The target is the peptide maturation system acyl carrier-related protein from Paenibacillus.

Target sequence: MDLDQVREEINEIVFDVMGMDKNKLKDENYFYEDLLGEAMQFSPRDLLVLFVHIEERLQIQIPEADILNGCFNSLDRIHSTVCRIIQEKRIKELV

Starting binder sequence: MLEGLSPEERERVRRAMLLYLQWVKALFERKGLPTEDIEPPVPESDEELEAHLREVLERAAAIDPEAADLLRSYEEFMRLVEQ

Co-folded model of the target and the binder:
């Protein structure tokens, strides 16, 4: 799965879980905003569900260190963290 | 409290607890409050992590209404886990 497909799958998951329009998901006015903040106003419960769906549909395990560094604070952080993990899997497969 | 959970369920609960810990830390950082009590290392034991997180959230809720909302959300989550 190439990185453009990964990014689209993340947006599909967010749309499926939260109902957020895919055009808003790509809008820089929302992309960097704190998910629990006033602009986005997601609930902690919604984010817990989203976290599970991301790991299940993309077949990844997000390391505890990334969680503690704030990987789930914004759409930007979710995208960068997930893409990094998938790229690392691809590099290991080339050995 | 966590004894009735499968290994998979315990893993999901641990990840949720880590998310809550990061969310309260991020809240404190936005408000310029000290975060020393919530910095790594985190307990390796799930039971110790839960106790630590609950203590952090209770102290935070005493100072900040948004942290009180997080505590309430965490308590609902843990109630559902235990049922």
């Amino acid at each position: 799965m190439d990185l453009d497909q990964v990014r689209e799958e993340i947006n599909e998951i967010v749309f499926d879980v939260m109902g957020m329009d895919k055009n808003k998901l790509k809008d820089e006015n929302y992309f960097y905003e704190d998910l629990l903040g006033e602009a986005m106003q997601f609930s902690p419960r919604d984010l817990l569900v989203l976290f599970v769906h991301i790991e299940e549909r993309l077949q990844i395990q997000i390391p505890e260190a990334d969680i503690l560094n704030g990987c789930f604070n914004s759409l930007d952080r979710i995208h960068s963290t997930v893409c990094r993990i998938i790229q690392e899997k691809r590099i290991k497969e080339l050995v | 409290m966590l004894e009735g959970l499968s290994p998979e369920e315990r893993e999901r609960v641990r990840r949720a607890m880590l998310l809550y810990l990061q969310w309260v830390k991020a809240l404190f950082e936005r408000k310029g409050l000290p975060t020393e009590d919530i910095e790594p290392p985190v307990p390796e034991s799930d039971e110790e992590l839960e106790a630590h997180l609950r203590e952090v959230l209770e102290r935070a809720a005493a100072i900040d209404p948004e942290a009180a909302d997080l505590l309430r959300s965490y308590e609902e989550f843990m109630r559902l886990v235990e049922q």

All structures and binding effects described here are computed, not measured.

The first trial changes the binder's Gln22 to Met, Arg30 to Asp and Glu76 to Leu. Gln22 rests against the target's Gly70, while Arg30 and Glu76 form salt bridges with its Asp34 and Arg45. The variant is dropped, as it is predicted to bind far worse than the starting design, which remains the incumbent, or best design so far. Met22 lies against the target's Ile67 and Leu68, but Asp30 and Leu76 find no stable partner. Losing the salt bridges is a plausible cause, although the substitutions cannot be judged separately.

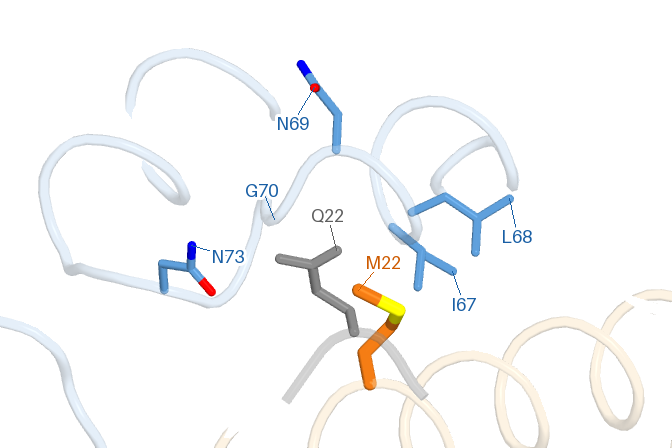
Gln22 to Met near the target's Ile67, Leu68 and Gly70, with the old side chain gray, the new one orange and target residues blue. Dashes in these pictures mark polar contacts in a single prediction; only those that persist from model to model count as bonds in the text.

The second trial changes only Gln22, the neighbor of the target's Gly70, to Arg. Relative to the incumbent, predicted affinity is lowered. The arginine touches the target's Leu68, Asn69 and Gly70 and hydrogen-bonds to the Leu68 backbone. These added contacts do not explain the decline.

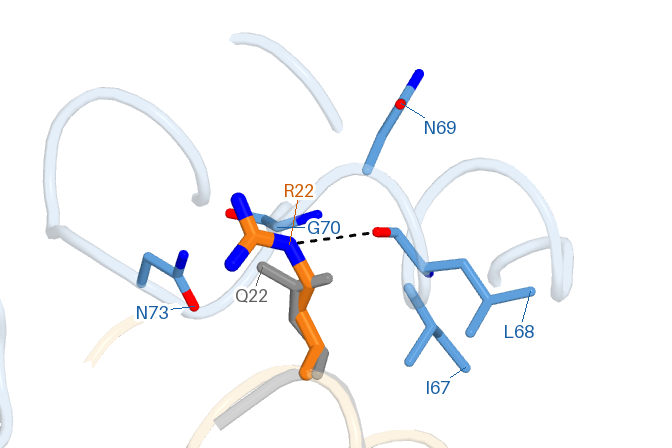
Gln22 to Arg beside the target's Leu68, Asn69 and Gly70.

The third trial pairs Tyr20 to Trp with Arg30 to His. The tyrosine covers the target's Pro44 and Leu48, and the arginine pairs with its Asp34. The computed effect is a large impairment. Trp20 keeps Leu48 but not Pro44, and His30, shorter and mostly uncharged, makes no lasting contact. Either loss could contribute.

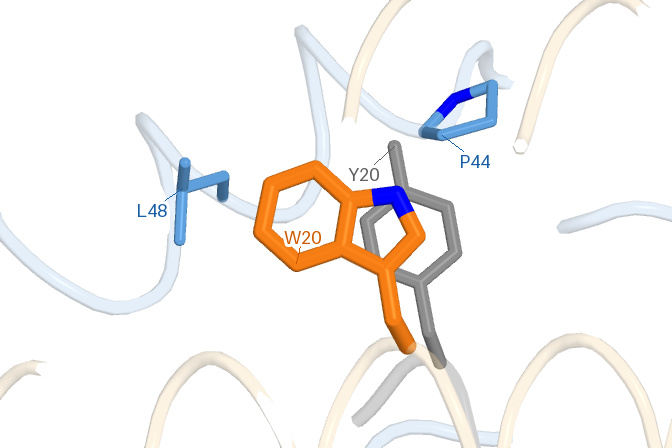
Tyr20 to Trp with the target's Pro44 and Leu48.

The fourth trial changes Arg15 to Gly, Leu18 to Asn and Tyr20 to Phe. On the target, Arg15 lies against Phe51, forms a salt bridge with Glu55 and hydrogen-bonds to the Ile62 backbone; Leu18 touches Glu64 and Leu68; and Tyr20 covers Pro44 and Leu48. Predicted affinity falls steeply. Gly15 only grazes the target, Phe20 loses Pro44, and Asn18 hydrogen-bonds to Glu64 but sets a polar group against Ile67 and Leu68. Glycine may also destabilize the binder's first helix.

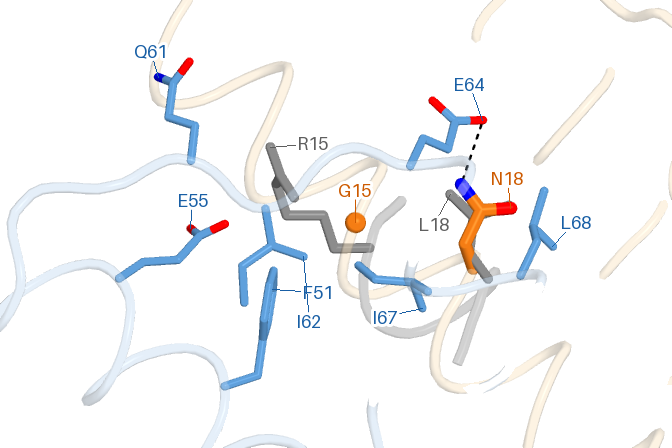
Arg15 to Gly and Leu18 to Asn near the target's Phe51, Glu55, Glu64 and Leu68.

The fifth trial changes Leu80, which just brushes the target's Arg45, to Lys. The prediction suggests that this is binding-neutral, and the incumbent stands. The lysine brings a positive charge near Arg45, but a flexible side chain at the edge of the interface can probably accommodate the repulsion.

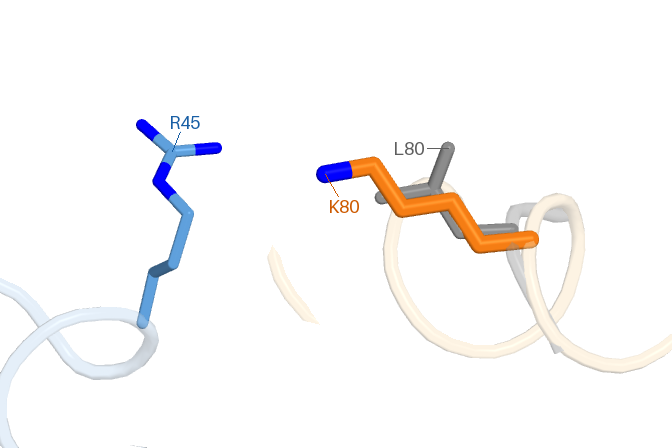
Leu80 to Lys near the target's Arg45.

The sixth trial changes Trp23 to Leu. The tryptophan spans the target's Leu36, Pro44, Leu47 and Leu48. Modelled binding is worse than that of the incumbent. Leu23 no longer reaches Leu36, and although the binder's Arg30 takes up that contact, its Tyr20 and Ser73 both leave Pro44. This broad nonpolar patch seems to suit the larger ring.

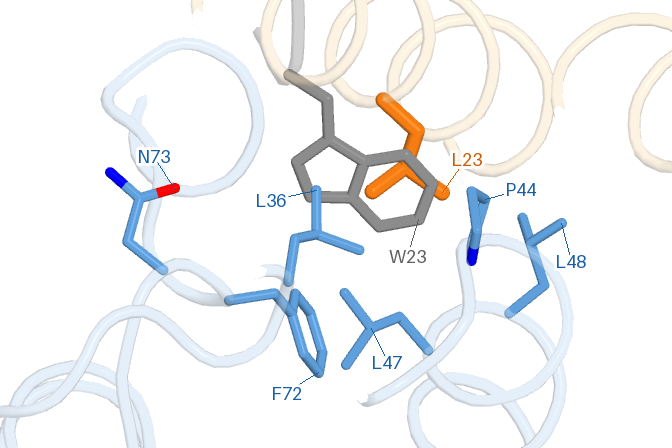
Trp23 to Leu among the target's Leu36, Pro44, Leu47 and Leu48.

The seventh trial changes Leu18, which sits against the target's Glu64 and Leu68, to Glu. This variant is expected to bind far worse and is discarded. No reliable bound arrangement emerges. A carboxylate here would probably be repelled by Glu64 and poorly solvated beside Leu68.

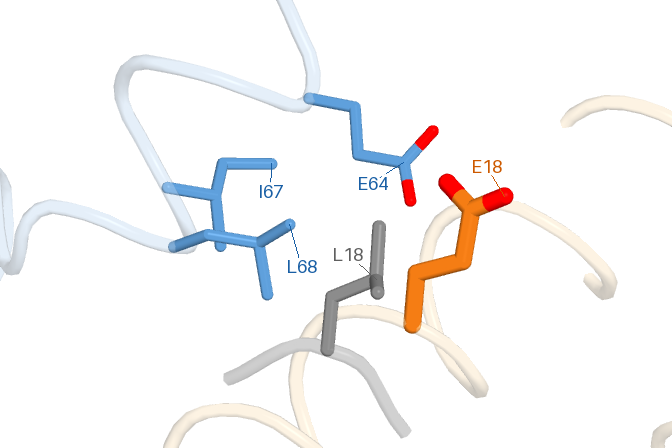
Leu18 to Glu near the target's Glu64, Ile67 and Leu68.

The eighth trial changes Ser73, which touches the target's Pro44 from the binder's third helix, to Pro. Predicted affinity is lowered. Pro73 holds no contact with the target, and the binder's Val42 loses the target's Leu68. Proline lacks the amide hydrogen used in helical hydrogen bonding, so it may distort this helix.

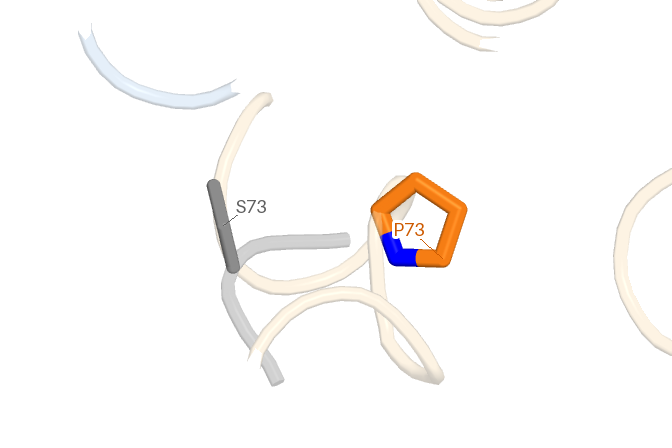
Ser73 to Pro, with the old binder laid onto the new pose and no target residue close enough to be drawn.

The ninth trial changes Leu19 to Phe. From the first helix, the leucine contacts the target's Phe51, Ile67 and Phe72. The result is a predicted improvement, and the variant becomes the incumbent. Phe19 keeps those partners and also reaches the target's Leu48 and Cys71. The aromatic ring probably fills this hydrophobic site more completely.

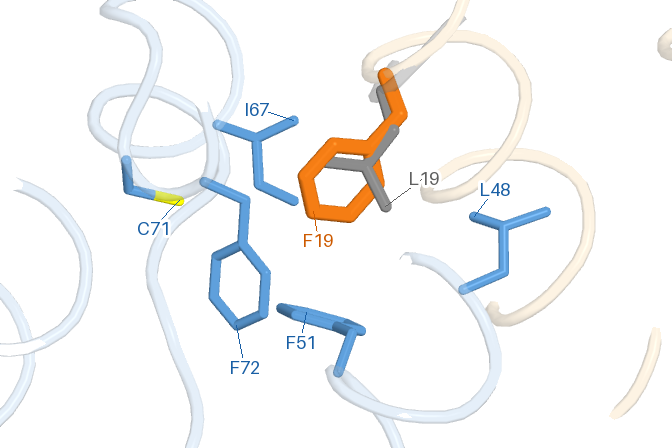
Leu19 to Phe among the target's Leu48, Phe51, Ile67, Cys71 and Phe72.

The tenth trial changes Arg15 to Gln, Leu18 to Met and Tyr20 to Lys. Arg15 now touches the target's Phe51 and Ile67 while bonding to Glu55 and the Ile62 backbone. Leu18 meets the target's Glu64 and Leu68, and Tyr20 its Pro44. Computed affinity falls far below the incumbent's. The binder cannot be placed with confidence, so any explanation is tentative, but Gln15 cannot form a salt bridge and Lys20 would bring charge to a nonpolar patch.

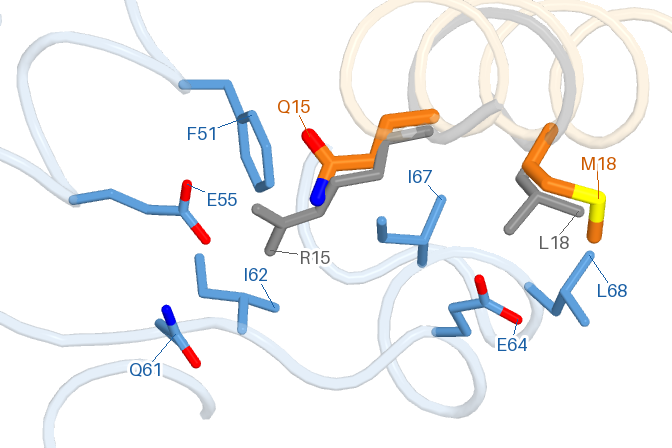
Arg15 to Gln and Leu18 to Met, laid onto the earlier design's pose near the target's Phe51, Glu55, Glu64 and Leu68.

The eleventh trial combines Met1 to Ser with Leu80 to Arg. Met1 has no regular contact with the target, and Leu80 skims its Arg45. Together they appear to help predicted binding, and both are carried forward. Ser1 also stays clear of the target, while Arg80 places a like charge near Arg45, as the lysine did. The contacts do not account for the gain, and neither substitution can be credited alone.

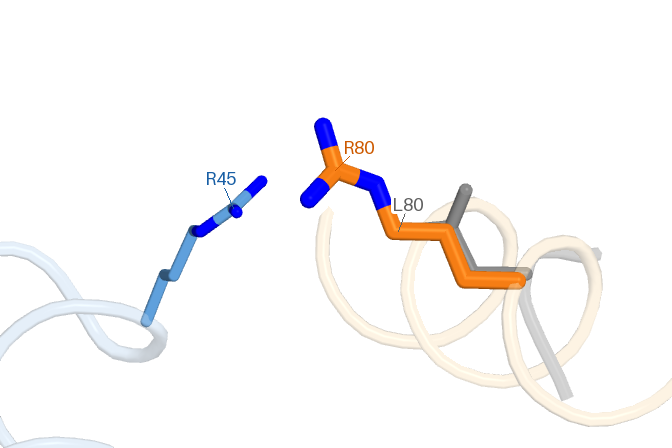
Leu80 to Arg near the target's Arg45.

The twelfth trial changes Arg15 to Thr, Phe19 to Trp and Arg30 to His. The arginines pair with the target's Glu55 and Asp34, and Phe19 occupies the site around its Phe51 and Phe72. Predicted binding is much worse than the incumbent's. No dependable binding mode is found. The partners of both acidic residues are gone, and tryptophan may be too bulky for the site.

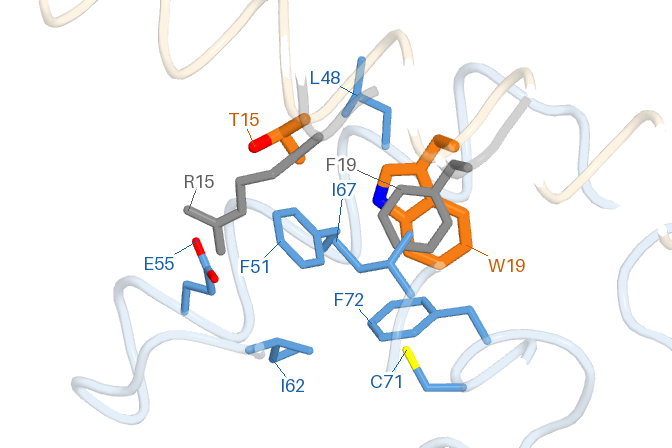
Arg15 to Thr and Phe19 to Trp near the target's Phe51, Glu55, Ile67 and Phe72.

The thirteenth trial changes both Leu18 and Phe19 to Ile. Leu18 touches the target's Glu64 and Leu68, and Phe19 its Leu48, Phe51, Ile67, Cys71 and Phe72. The variant is predicted to bind far worse and is set aside. Ile18 keeps its partners and adds Ile67, but Ile19 falls short of Cys71 and Phe72. Hydrophobicity alone seems insufficient, and adjacent β-branched residues may also suit the helix poorly.

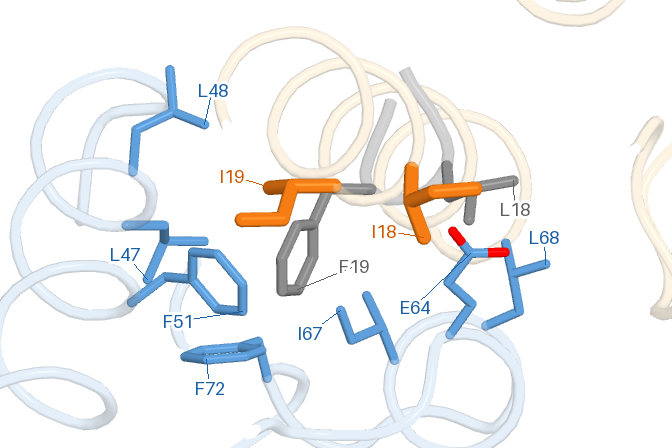
Leu18 to Ile and Phe19 to Ile with the target's Phe51, Ile67, Leu68 and Phe72.

The fourteenth trial changes Arg14 to Glu and Leu18 to Met. Both original residues touch the target's Glu64, Arg14 through a salt bridge, and Leu18 also meets its Leu68. Modelled affinity is greatly lowered. The complex has no well-defined arrangement. Reversing the charge beside Glu64 plausibly turns attraction into repulsion, though the methionine may share responsibility.

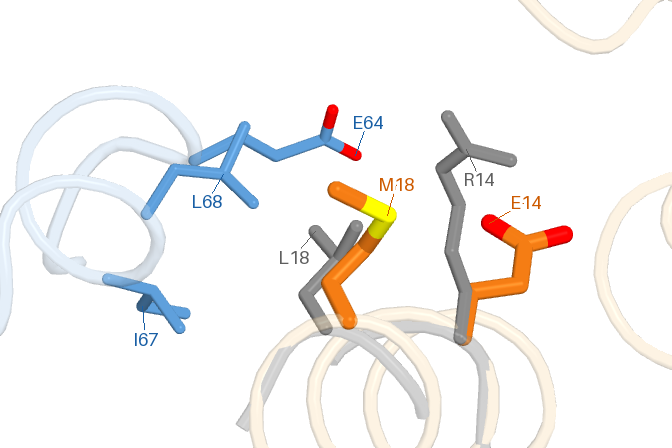
Arg14 to Glu and Leu18 to Met, laid onto the earlier design's pose near the target's Glu64, Ile67 and Leu68.

The fifteenth trial changes only Tyr20, which covers the target's Pro44 and Leu48, to Met. The prediction is a severe impairment. Met20 retains Leu48 alone and the binder shifts, its Ala16 leaving the target's Leu48 and its Trp23 leaving Leu47. The tyrosine may therefore help to seat the whole helix.

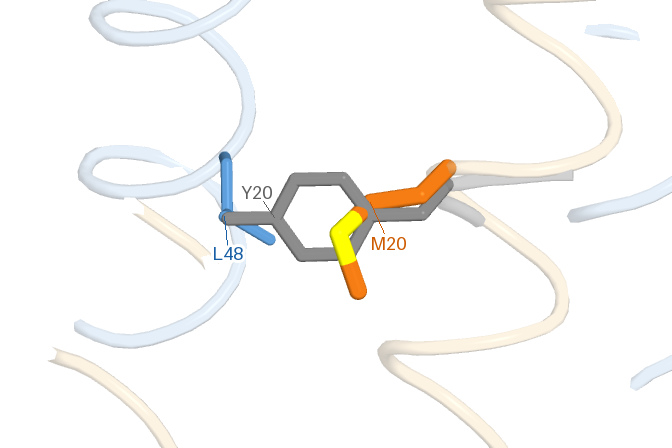
Tyr20 to Met beside the target's Leu48, with the old binder laid onto the new pose.

The sixteenth trial changes Phe19 to Trp, Gln22 to Trp and Arg80 to Tyr. Phe19 fills the site at the target's Phe51 and Phe72, Gln22 touches its Leu68 and Gly70, and Arg80 lies near its Arg45. Expected affinity falls sharply. Trp19 abandons that site for the target's Pro44, Leu47 and Leu48. Trp22 spreads over target residues including Leu36, Ile67 and Phe72 and hydrogen-bonds to Asn73, while Tyr80 makes no persistent contact. The added bulk seems to rearrange the interface at the expense of its fit.

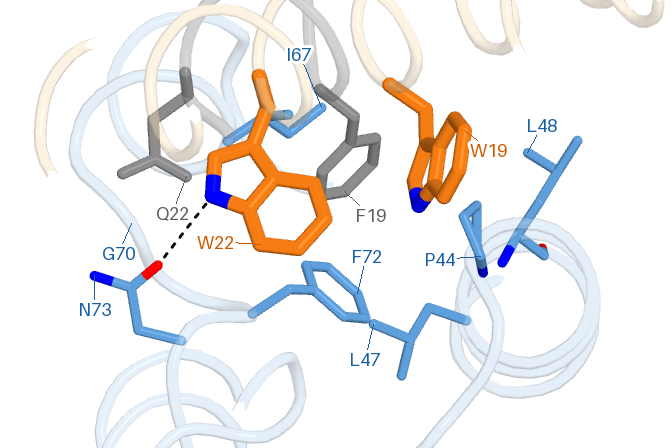
Phe19 to Trp and Gln22 to Trp among the target's Pro44, Leu47, Leu48, Ile67 and Phe72.

The seventeenth trial changes Tyr20, still on the target's Pro44 and Leu48, to Leu. In the model, this appears to hurt binding badly. Leu20 scarcely reaches Leu48, the binder's Ala16 and Trp23 lose that residue, and its Arg30 parts from the target's Asp34. Like Trp, Phe and Met before it, leucine misses Pro44, suggesting that tyrosine's particular shape and reach matter.

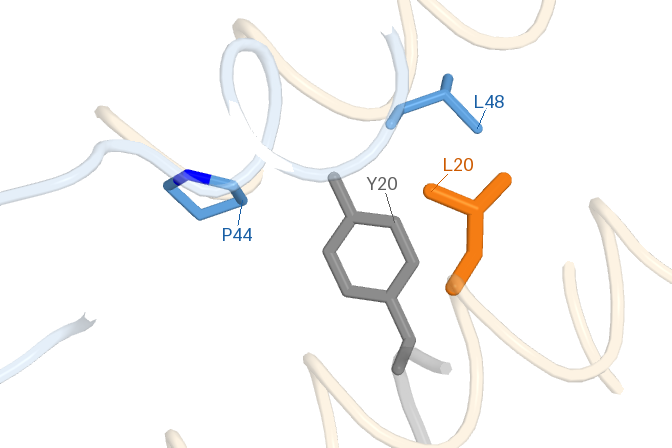
Tyr20 to Leu with the target's Pro44 and Leu48.

The eighteenth trial changes the binder's Asp37 to Gly and Glu44 to Ile, both in a loop, and its Met78 to Arg in the third helix. None of these residues has a stable contact with the target. Predicted binding is better than that of the incumbent, which the variant replaces. The new residues also stay off the target, but the binder's Leu18 gains the target's Ile67, its Pro40 replaces Val42 against Leu68, and its Arg80 settles against Arg45. The effect is presumably indirect, perhaps through loop shape or a less negative charge facing an acidic target, and cannot be assigned to one substitution.

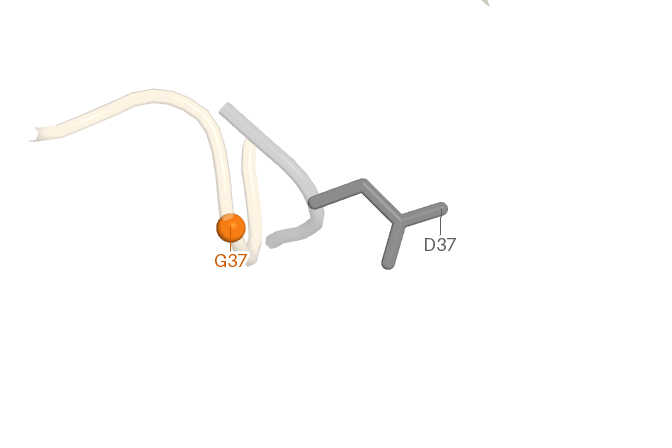
Asp37 to Gly, with no target residue close enough to be drawn.

This variant is the best design overall, with a confidently modelled interface and far better predicted binding than the start. It carries Met1 to Ser, Leu19 to Phe, Asp37 to Gly, Glu44 to Ile, Met78 to Arg and Leu80 to Arg.

Final binder sequence: SLEGLSPEERERVRRAMLFYLQWVKALFERKGLPTEGIEPPVPISDEELEAHLREVLERAAAIDPEAADLLRSYEEFRRRVEQ

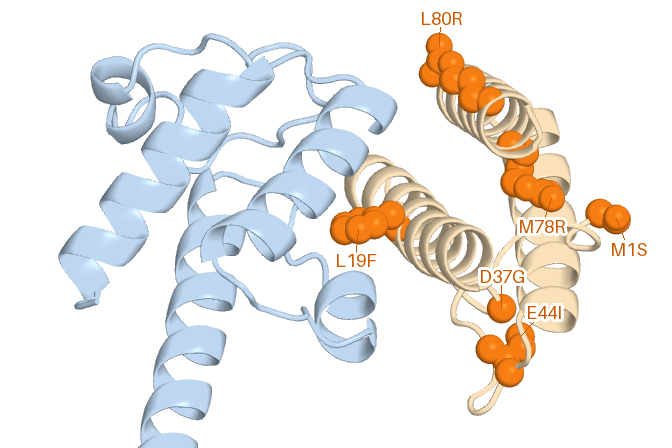
The whole final complex, with the target pale blue, the binder pale orange and side chains that differ from the start as orange spheres.

The predictions favor a binder whose first helix lays closely fitted, largely nonpolar side chains on the target's hydrophobic surface. These are Phe19 against the target's Leu48, Phe51, Ile67 and Phe72; Tyr20 on its Pro44; Trp23 across its Leu36, Pro44, Leu47 and Leu48; and Leu18 beside its Ile67 and Leu68. Around this core, they favor keeping the binder's Arg14, Arg15 and Arg30 opposite the target's Glu64, Glu55 and Asp34, although these arginines were only replaced alongside other residues. The third helix adds support through Ser73 on the target's Pro44 and Phe77 on its Leu48, and position 80 tolerates a positive charge.

The predictions disfavor an acid at binder position 18, replacement of Tyr20, a smaller side chain at 23, arginine at 22 and proline at 73. Variants with Ile or Trp at 19, or Met or Trp at 22, also fare poorly, though always in combination with other substitutions. Throughout, shape and charge matched to the target appear to matter more than added contact alone.